# Editing a nanobody against a DUF6888 domain-containing protein

The surface covered by the starting nanobody was a largely hydrophobic patch, formed by one face of a helix and the neighbouring strands and loops. It belonged to a DUF6888 domain-containing protein from Nostocales.

Target sequence: MEPTVEQLKELFRLSYLLTKIFLPIYLVRIDERTDDLVILAGNEIEITVDKEGRVGYDQTEFQNNE

Starting nanobody (VHH): QVQLVESGGGLVQAGGSLRLSCVVSGSIDSHHFFGWYRQAPGKQRELVAAITSSGFTGYVDSVKGRFTISKDNAKKTVYLQMNSLKPEDTADYFCNLGSFVNPDENVWGQGTQVTVSS

This is the structural model for those sequences.
Amino acid sequence: MEPTVEQLKELFRLSYLLTKIFLPIYLVRIDERTDDLVILAGNEIEITVDKEGRVGYDQTEFQNNE
Amino acid sequence: QVQLVESGGGLVQAGGSLRLSCVVSGSIDSHHFFGWYRQAPGKQRELVAAITSSGFTGYVDSVKGRFTISKDNAKKTVYLQMNSLKPEDTADYFCNLGSFVNPDENVWGQGTQVTVSS
């Protein structure tokens, strides 16, 4: 499964931002069920990028916002 | 519509301490992290410390063990406790509020000057 150009552009932007603010990146993958790009970083940060490059943000442990 | 106001800067002797505050007005529902940046004259602005909405903190190596970033969600305030200050910490310090989702929602404060005398 290969990412789209829009997913790759966001991967670069997000990776640059995450490392710039000292968040370690633990995982980068494509979710085969959704075709989303998934980035796991820092303490429980999950960022998703769909095939159109739309970015989603989720905190998987606390569930206290968004 | 979101505004950031820094305070707490000043003149301090080397080895001293200062606590910077960054007060947020407006809605921050679409924002995900705060950063303290600094800029010395003639230099590029550099990130000093960051804190995410979930409480993860990170620091540039030169301030680890001396500076602590923290937040108070009830007061909508982010702090930078600066201990064991050195002359090389002299700079304008800026609070930044950012978004992983929308880079256009970055917000900057106007800055507070920290001067560390030897």

All structures and outcomes were computed, so every statement about binding is a prediction rather than a measurement. Residues are numbered sequentially along each chain, without an antibody numbering scheme.

At the start, the binder's CDR3 placed Phe100 among target Leu17, Leu18, Ile21, Leu23, Ile47 and Tyr57. CDR1 touched the helix and target Tyr57, CDR2 reached target Leu23 and Asn43, and the framework met target Phe22. Each trial edited the parent sequence, meaning the best design up to that point.

## Trial 1: S99Y

My guess from the prediction was that S99Y weakened binding. Binder Ser99, in CDR3, had only grazed target Arg13 and Leu17, and the tyrosine variant could not be docked with confidence. A large ring may have been hard to accommodate here. The parent sequence was kept.

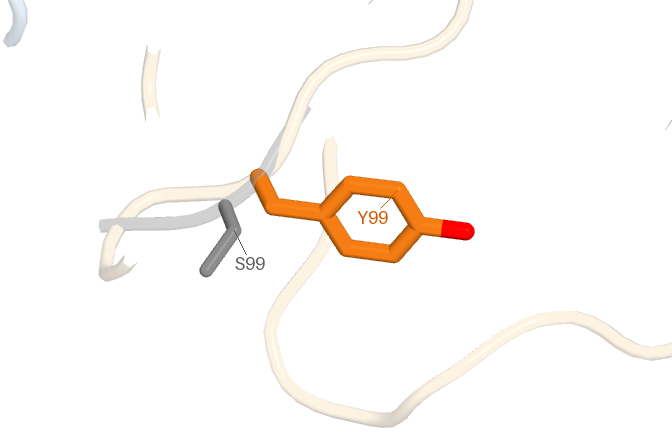
S99Y, with no target residue near enough to draw; close-ups show the old side chain in gray, the new in orange and target residues in blue. The close-ups each come from a single predicted structure, whose polar contacts are dashed; the text follows the consensus of the predictions, so the two can differ.

## Trial 2: G98E

G98E likely made the nanobody a much tighter binder than the parent sequence, according to the model. Binder Gly98, in CDR3, had made no steady contact, whereas glutamate formed a salt bridge with target Lys20. Framework Tyr37 gained a hydrogen bond to that lysine and framework Leu47 packed against it, suggesting that the charge pair organised a small network.

Binder His31 also replaced His32 against target Tyr57, while binder Thr52 and Phe100 lost their packing on target Leu23. G98E was carried forward.

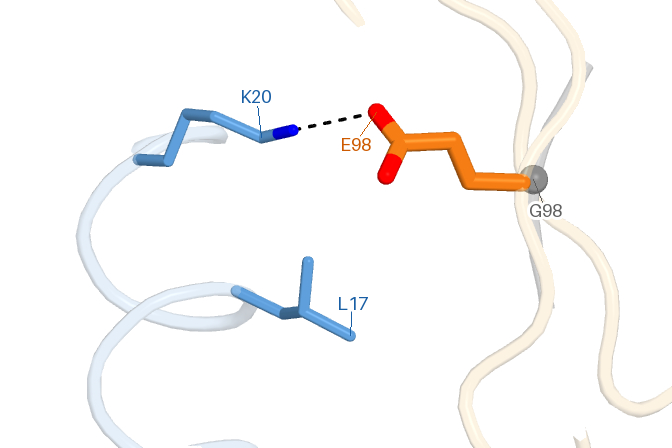
G98E beside target Leu17 and Lys20.

## Trial 3: F100Y

With F100Y in place, predicted binding fell. Tyrosine kept the backbone hydrogen bond to target Arg13 but lost the packing that binder Phe100 had made on target Leu14, Leu17 and Ile21. The pose shifted, and binder Phe56 left target Pro24. The added hydroxyl was probably a poor fit among these nonpolar side chains, and Phe100 stayed.

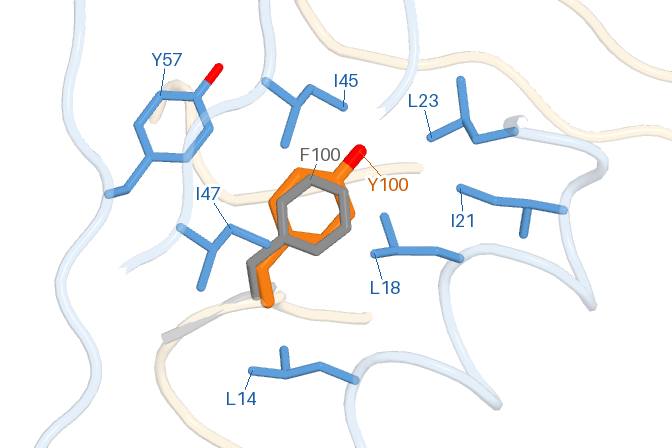
F100Y among target Leu14, Leu18, Ile21, Leu23, Ile45, Ile47 and Tyr57.

## Trial 4: T52S + G58Y + Y59Q

I read the prediction for T52S + G58Y + Y59Q as much weaker binding. The original CDR2 residues had lightly touched the target between Ile21 and Leu23, with Thr52 also near target Ile45. The variant had no reliable pose. Tyrosine in place of glycine could have crowded the interface, but the effects were inseparable, and the set was dropped.

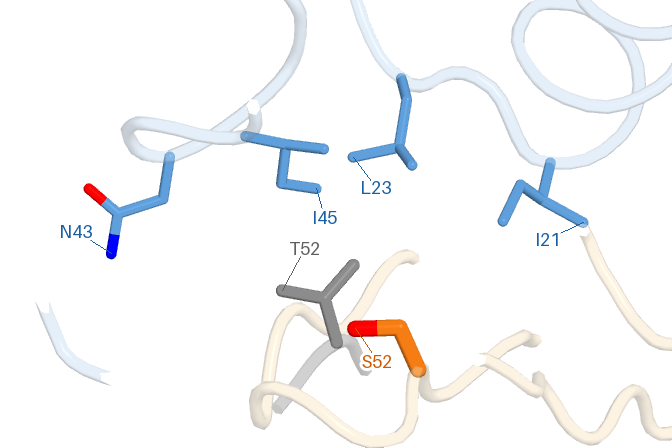
T52S near target Ile21, Leu23, Asn43 and Ile45.

## Trial 5: S54Y

S54Y was predicted to give a far looser binder. Binder Ser54, in CDR2, had skimmed target Asn43 and Gln59. Tyrosine appeared in a different pose altogether, hydrogen bonding to target Glu10, making a backbone hydrogen bond to Tyr57, and packing on Leu14, Leu17 and Val55. The ring had apparently been accommodated at the expense of the original arrangement. Ser54 was retained.

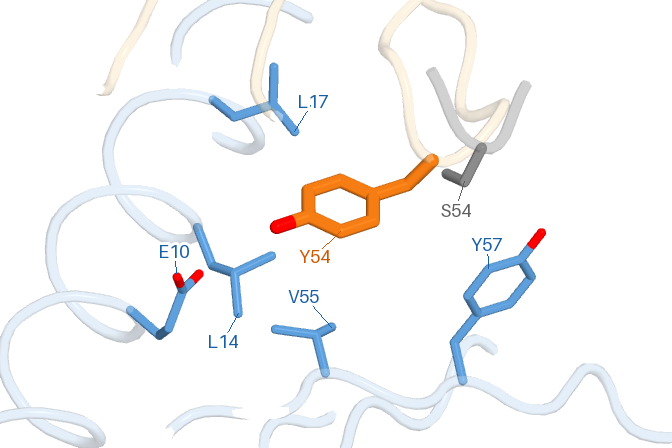
S54Y with target Glu10, Leu14, Leu17, Val55 and Tyr57, the old binder laid onto the new pose.

## Trial 6: D29T

Computed binding dropped once D29T was introduced. Binder Asp29, in CDR1, had only brushed target Glu61, and threonine made no steady contact. Binder Phe56 lost its packing on target Pro24, but the contacts did not clearly explain the result. The edit was discarded.

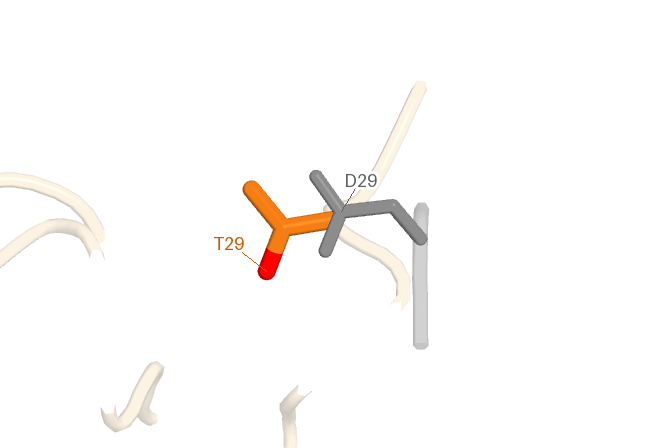
D29T, with the old binder laid onto the new pose and no target residue near enough to draw.

## Trial 7: E98F

My expectation from the model was that E98F weakened binding greatly. It removed the carboxylate that paired with target Lys20, and no dependable pose emerged. A bulky, uncharged ring seemed a poor substitute beside the lysine, so binder Glu98 remained.

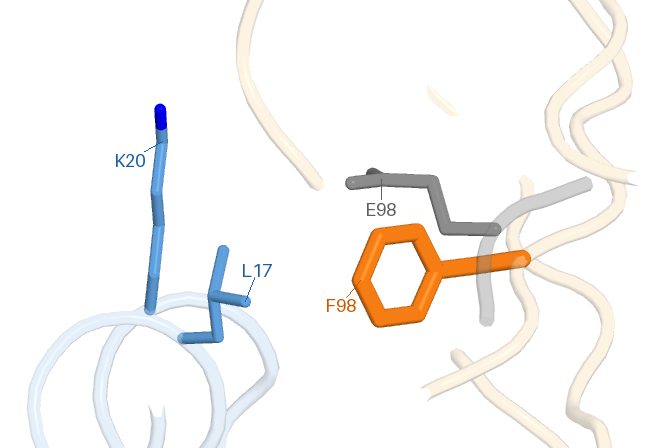
E98F beside target Leu17 and Lys20.

## Trial 8: T52I

T52I likely made for a tighter binder, as modelled. Binder Thr52 had made only glancing contact with target Ile21, Leu23 and Ile45, while isoleucine packed on Leu23 and Ile45. It preserved threonine's branched shape but replaced the hydroxyl with a larger nonpolar group, which plausibly suited these neighbours. Although binder Phe56 lost contact with target Pro24, T52I joined the parent sequence.

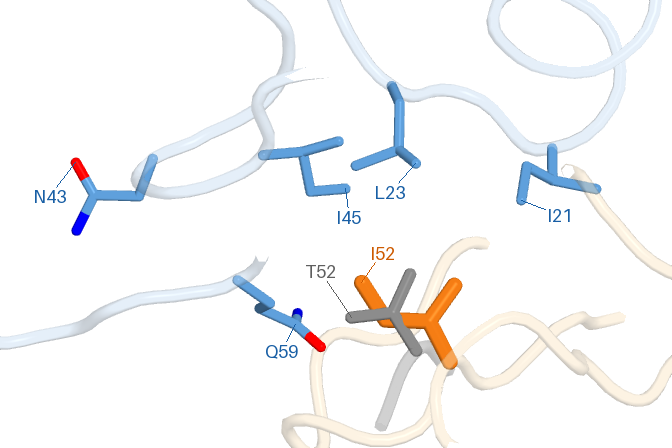
T52I near target Ile21, Leu23, Asn43, Ile45 and Gln59.

## Trial 9: S53A + D104G + E105F

With S53A + D104G + E105F in place, predicted binding rose. Alanine gave up the hydrogen bond from binder Ser53, in CDR2, to target Gln59. CDR3 positions 104 and 105 had no steady target contact before or after, so the edited residues' contacts did not explain the gain. Removing acidic groups might have helped against a target that was acidic overall, or the loop might have settled differently. No edit could be credited alone, and all were carried forward.

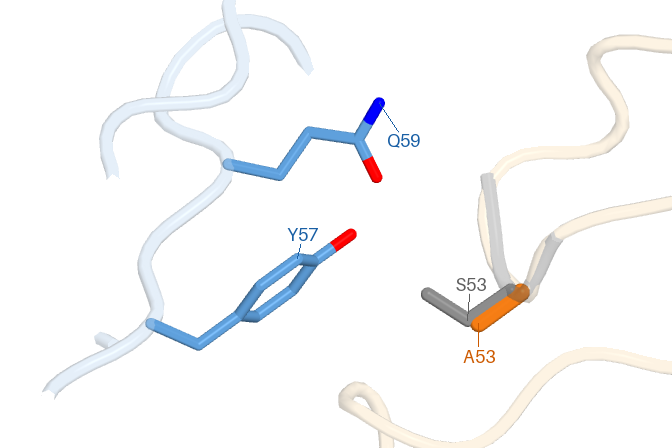
S53A near target Tyr57 and Gln59.

## Trial 10: F56I + E98R + F100L

My guess from the computation was that F56I + E98R + F100L severely weakened binding. Binder Phe56 had covered target Phe22, Leu23 and Asn43, Glu98 had paired with target Lys20, and Phe100 had filled the hydrophobic patch. The variant yielded no trustworthy pose. Smaller side chains and a positive charge beside the lysine could each have contributed. None of the edits was kept.

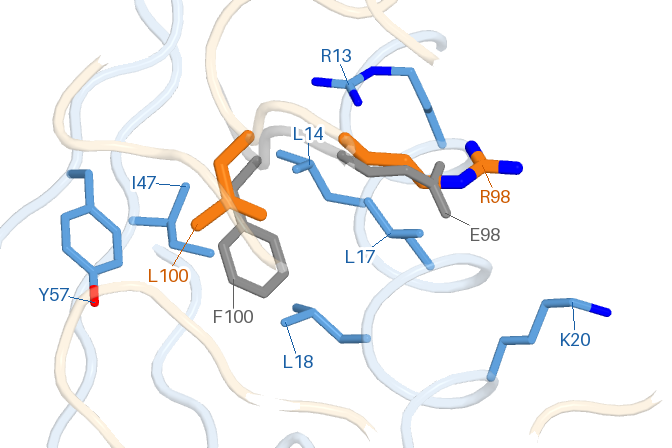
F100L and E98R with target Arg13, Leu14, Leu17, Leu18, Lys20, Ile47 and Tyr57.

## Trial 11: S30W + F56K + G58S

S30W + F56K + G58S was expected to make a looser binder than the parent sequence. In CDR1, Trp30 packed on target Tyr57, which serine had only grazed. Binder Ser58 packed on target Phe22 and hydrogen bonded to the backbone of Ile21, but binder Lys56 kept only target Leu23 from the old ring's contacts.

Binder Tyr37 and Leu47 also let go of target Lys20, and binder Ile52 moved from target Leu23 to Ile45. The losses seemed to outweigh the additions, and the set was dropped.

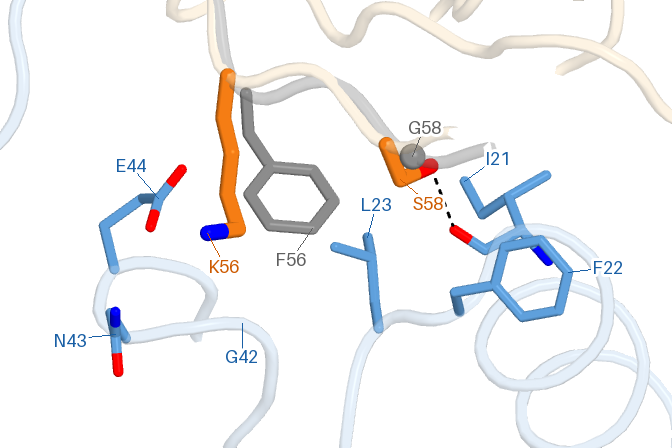
F56K and G58S with target Ile21, Phe22, Leu23, Gly42, Asn43 and Glu44.

## Trial 12: H32D + I52T + E98G

Modelled binding fell sharply under H32D + I52T + E98G. CDR1 position 32 made no steady contact either way, and the restored threonine packed on target Leu23 and Ile45. Glycine erased the salt bridge to target Lys20, whose contacts with binder Tyr37 and Leu47 vanished too.

In the shifted pose, binder Ser54 lost a hydrogen bond to target Gln59, while binder Ser30 reached target Tyr57 and binder Phe56 met target Pro24 and Gly42. Given trial 2, I suspected E98G most, though it was not isolated here. The parent sequence stood.

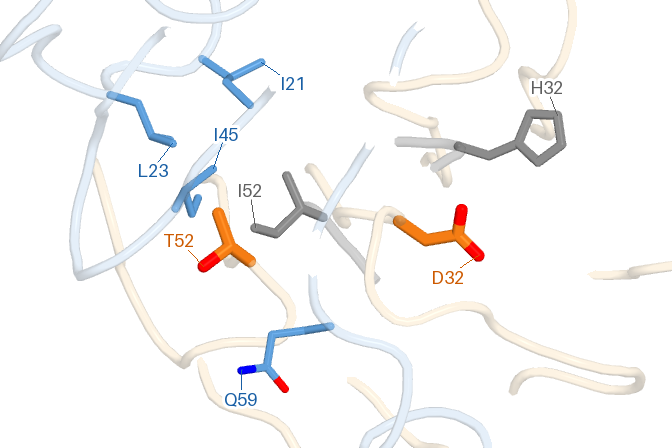
I52T and H32D, with target Ile21, Leu23, Ile45 and Gln59.

## Trial 13: G58I

I took the prediction to mean that G58I weakened binding considerably. Binder Gly58 had hardly touched target Ile21 and Phe22. Isoleucine packed on both and on Leu23, and framework Val60 met target Phe22. However, binder Tyr37 and Leu47 lost target Lys20, and binder Ile52 lost target Leu23. The same losses had accompanied Ser58, suggesting that a side chain here pushed its neighbours off the target. Glycine stayed.

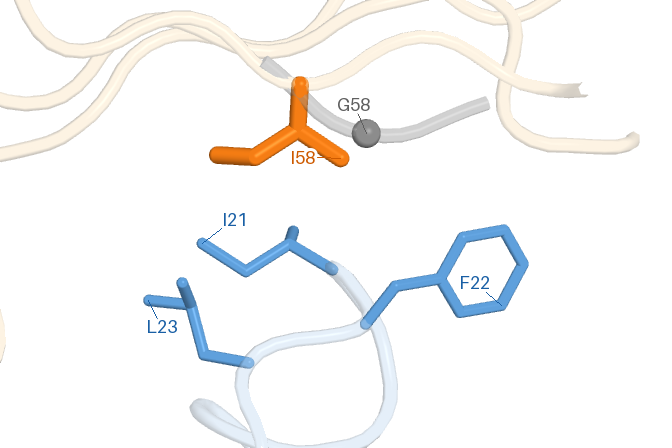
G58I against target Ile21, Phe22 and Leu23.

## Trial 14: S99K

S99K likely left the nanobody a much looser binder, by the model's estimate. In this parent sequence, binder Ser99 made a backbone hydrogen bond to target Arg13. Lysine, like tyrosine earlier, left the pose uncertain. Size was the plausible shared problem, perhaps compounded here by a positive charge near the arginine. The edit was discarded.

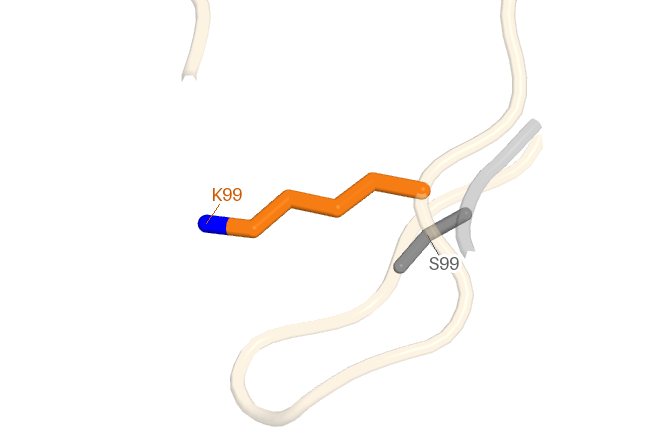
S99K, with the variant laid onto the earlier design's pose and no target residue near enough to draw.

## Trial 15: V101L

With V101L in place, predicted binding fell steeply. Binder Val101, in CDR3, had rested lightly on target Arg13, Val55 and Tyr57, whereas leucine packed on Val55 and Gly56. The contacts did not account for the decline, though losing valine's branch near the backbone might have altered the loop. Val101 was kept.

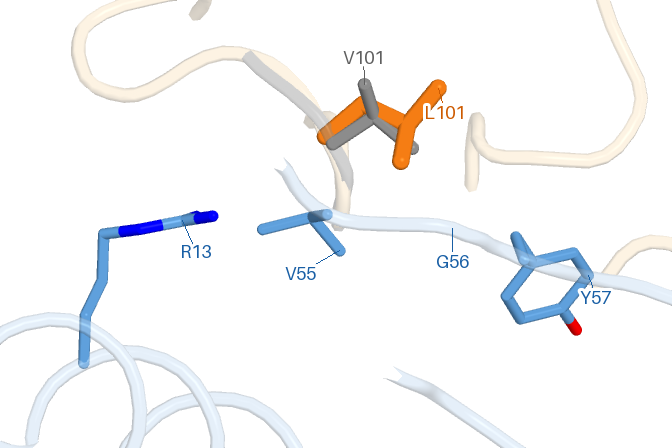
V101L near target Arg13, Val55, Gly56 and Tyr57.

## Trial 16: I52P + S54W + Y59F

My reading of the model was that I52P + S54W + Y59F greatly weakened binding. The pose shifted, taking binder position 52 from target Leu23 to Leu17 and Ile21. Binder Ser54 had hydrogen bonded to target Gln59 and packed on Phe62, but tryptophan lay on Leu14 and Tyr57. Binder position 59 remained a marginal contact.

Binder Phe56 traded target Phe22 for Leu18, Ile21 and Ile45, while binder His31 lost target Tyr57 and binder Ser99 lost target Arg13. The displacement recalled S54Y, although proline could also have distorted CDR2. The set was dropped.

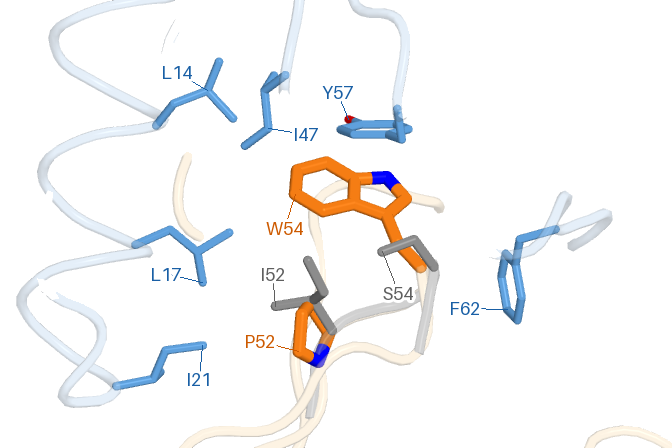
S54W and I52P with target Leu14, Leu17, Ile21, Ile47, Tyr57 and Phe62, the old binder laid onto the new pose.

## Trial 17: F33W

F33W was computed to make a far looser binder. Both rings at this CDR1 position packed on target Leu17 and Ile21, but tryptophan shifted the pose. Binder Ser54, Phe56 and Ser99 lost their respective holds on target Gln59, Phe22 and Arg13. The larger ring may have acted as a wedge, and Phe33 remained.

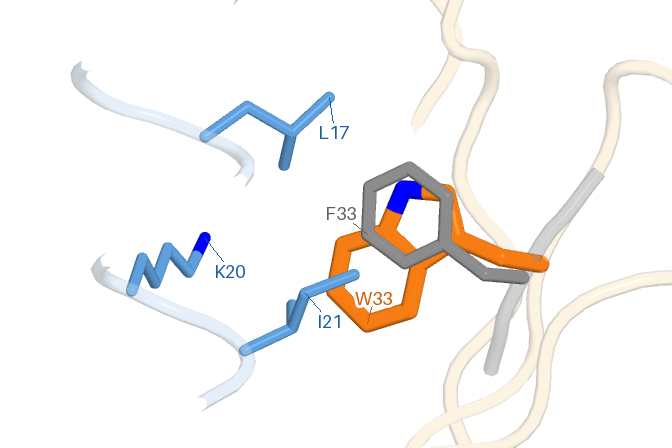
F33W against target Leu17, Lys20 and Ile21.

## Trial 18: F100W

With F100W in place, expected binding dropped markedly. Tryptophan kept all the contacts of binder Phe100 and added target Leu23. Binder Ile52 and Val101 also gained packing on target Ile45 and Val55, respectively. These contacts did not explain the outcome, but together with F100Y it suggested a site closely matched to phenylalanine in size and polarity. The edit was not kept.

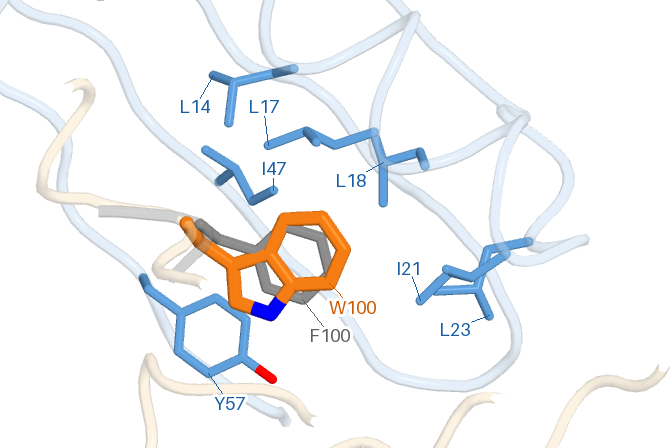
F100W among target Leu14, Leu17, Leu18, Ile21, Leu23, Ile47 and Tyr57.

## What the target wants from a binder

The best design came from trial 9 and carried T52I + S53A + G98E + D104G + E105F. Its interface was modelled with confidence, and its predicted binding was far stronger than at the start.

Final nanobody: QVQLVESGGGLVQAGGSLRLSCVVSGSIDSHHFFGWYRQAPGKQRELVAAIIASGFTGYVDSVKGRFTISKDNAKKTVYLQMNSLKPEDTADYFCNLESFVNPGFNVWGQGTQVTVSS

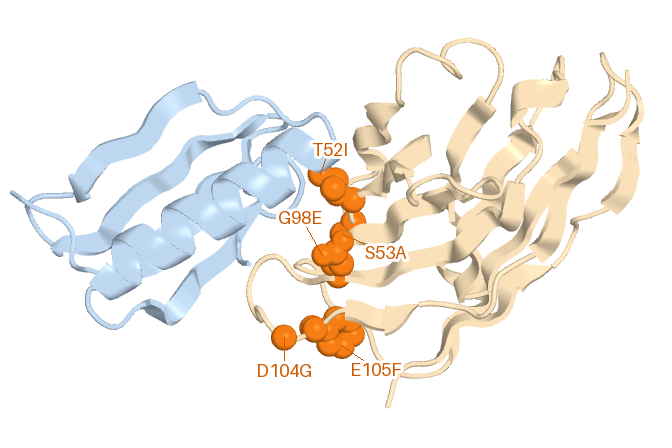
The whole final complex, with the target in pale blue, the binder in pale orange and side chains that differ from the start as orange spheres.

The predictions favored a hydrophobic core with a charge pair beside it. Binder position 100 was best served by phenylalanine, set among target Leu14, Leu17, Leu18, Ile21, Ile47 and Tyr57, and position 33 by phenylalanine against the helix. Glutamate at binder position 98 gave the largest predicted gain, pairing with target Lys20 alongside binder Tyr37 and Leu47. Target Leu23 suited a branched, nonpolar isoleucine at binder position 52. Binder Phe56 covered the adjacent loops, though it was never changed alone.

Around that core, the predictions favored small binder residues: Ser54 by target Gln59, Gly58 by target Phe22, and Ser99 and Val101 by target Arg13. They argued against enlarging these residues, putting tryptophan at 33 or 100, adding a hydroxyl at 100, or removing the acid at 98. Extra contacts at an edited position were no guarantee of better predicted binding, especially when the rest of the interface moved to make room.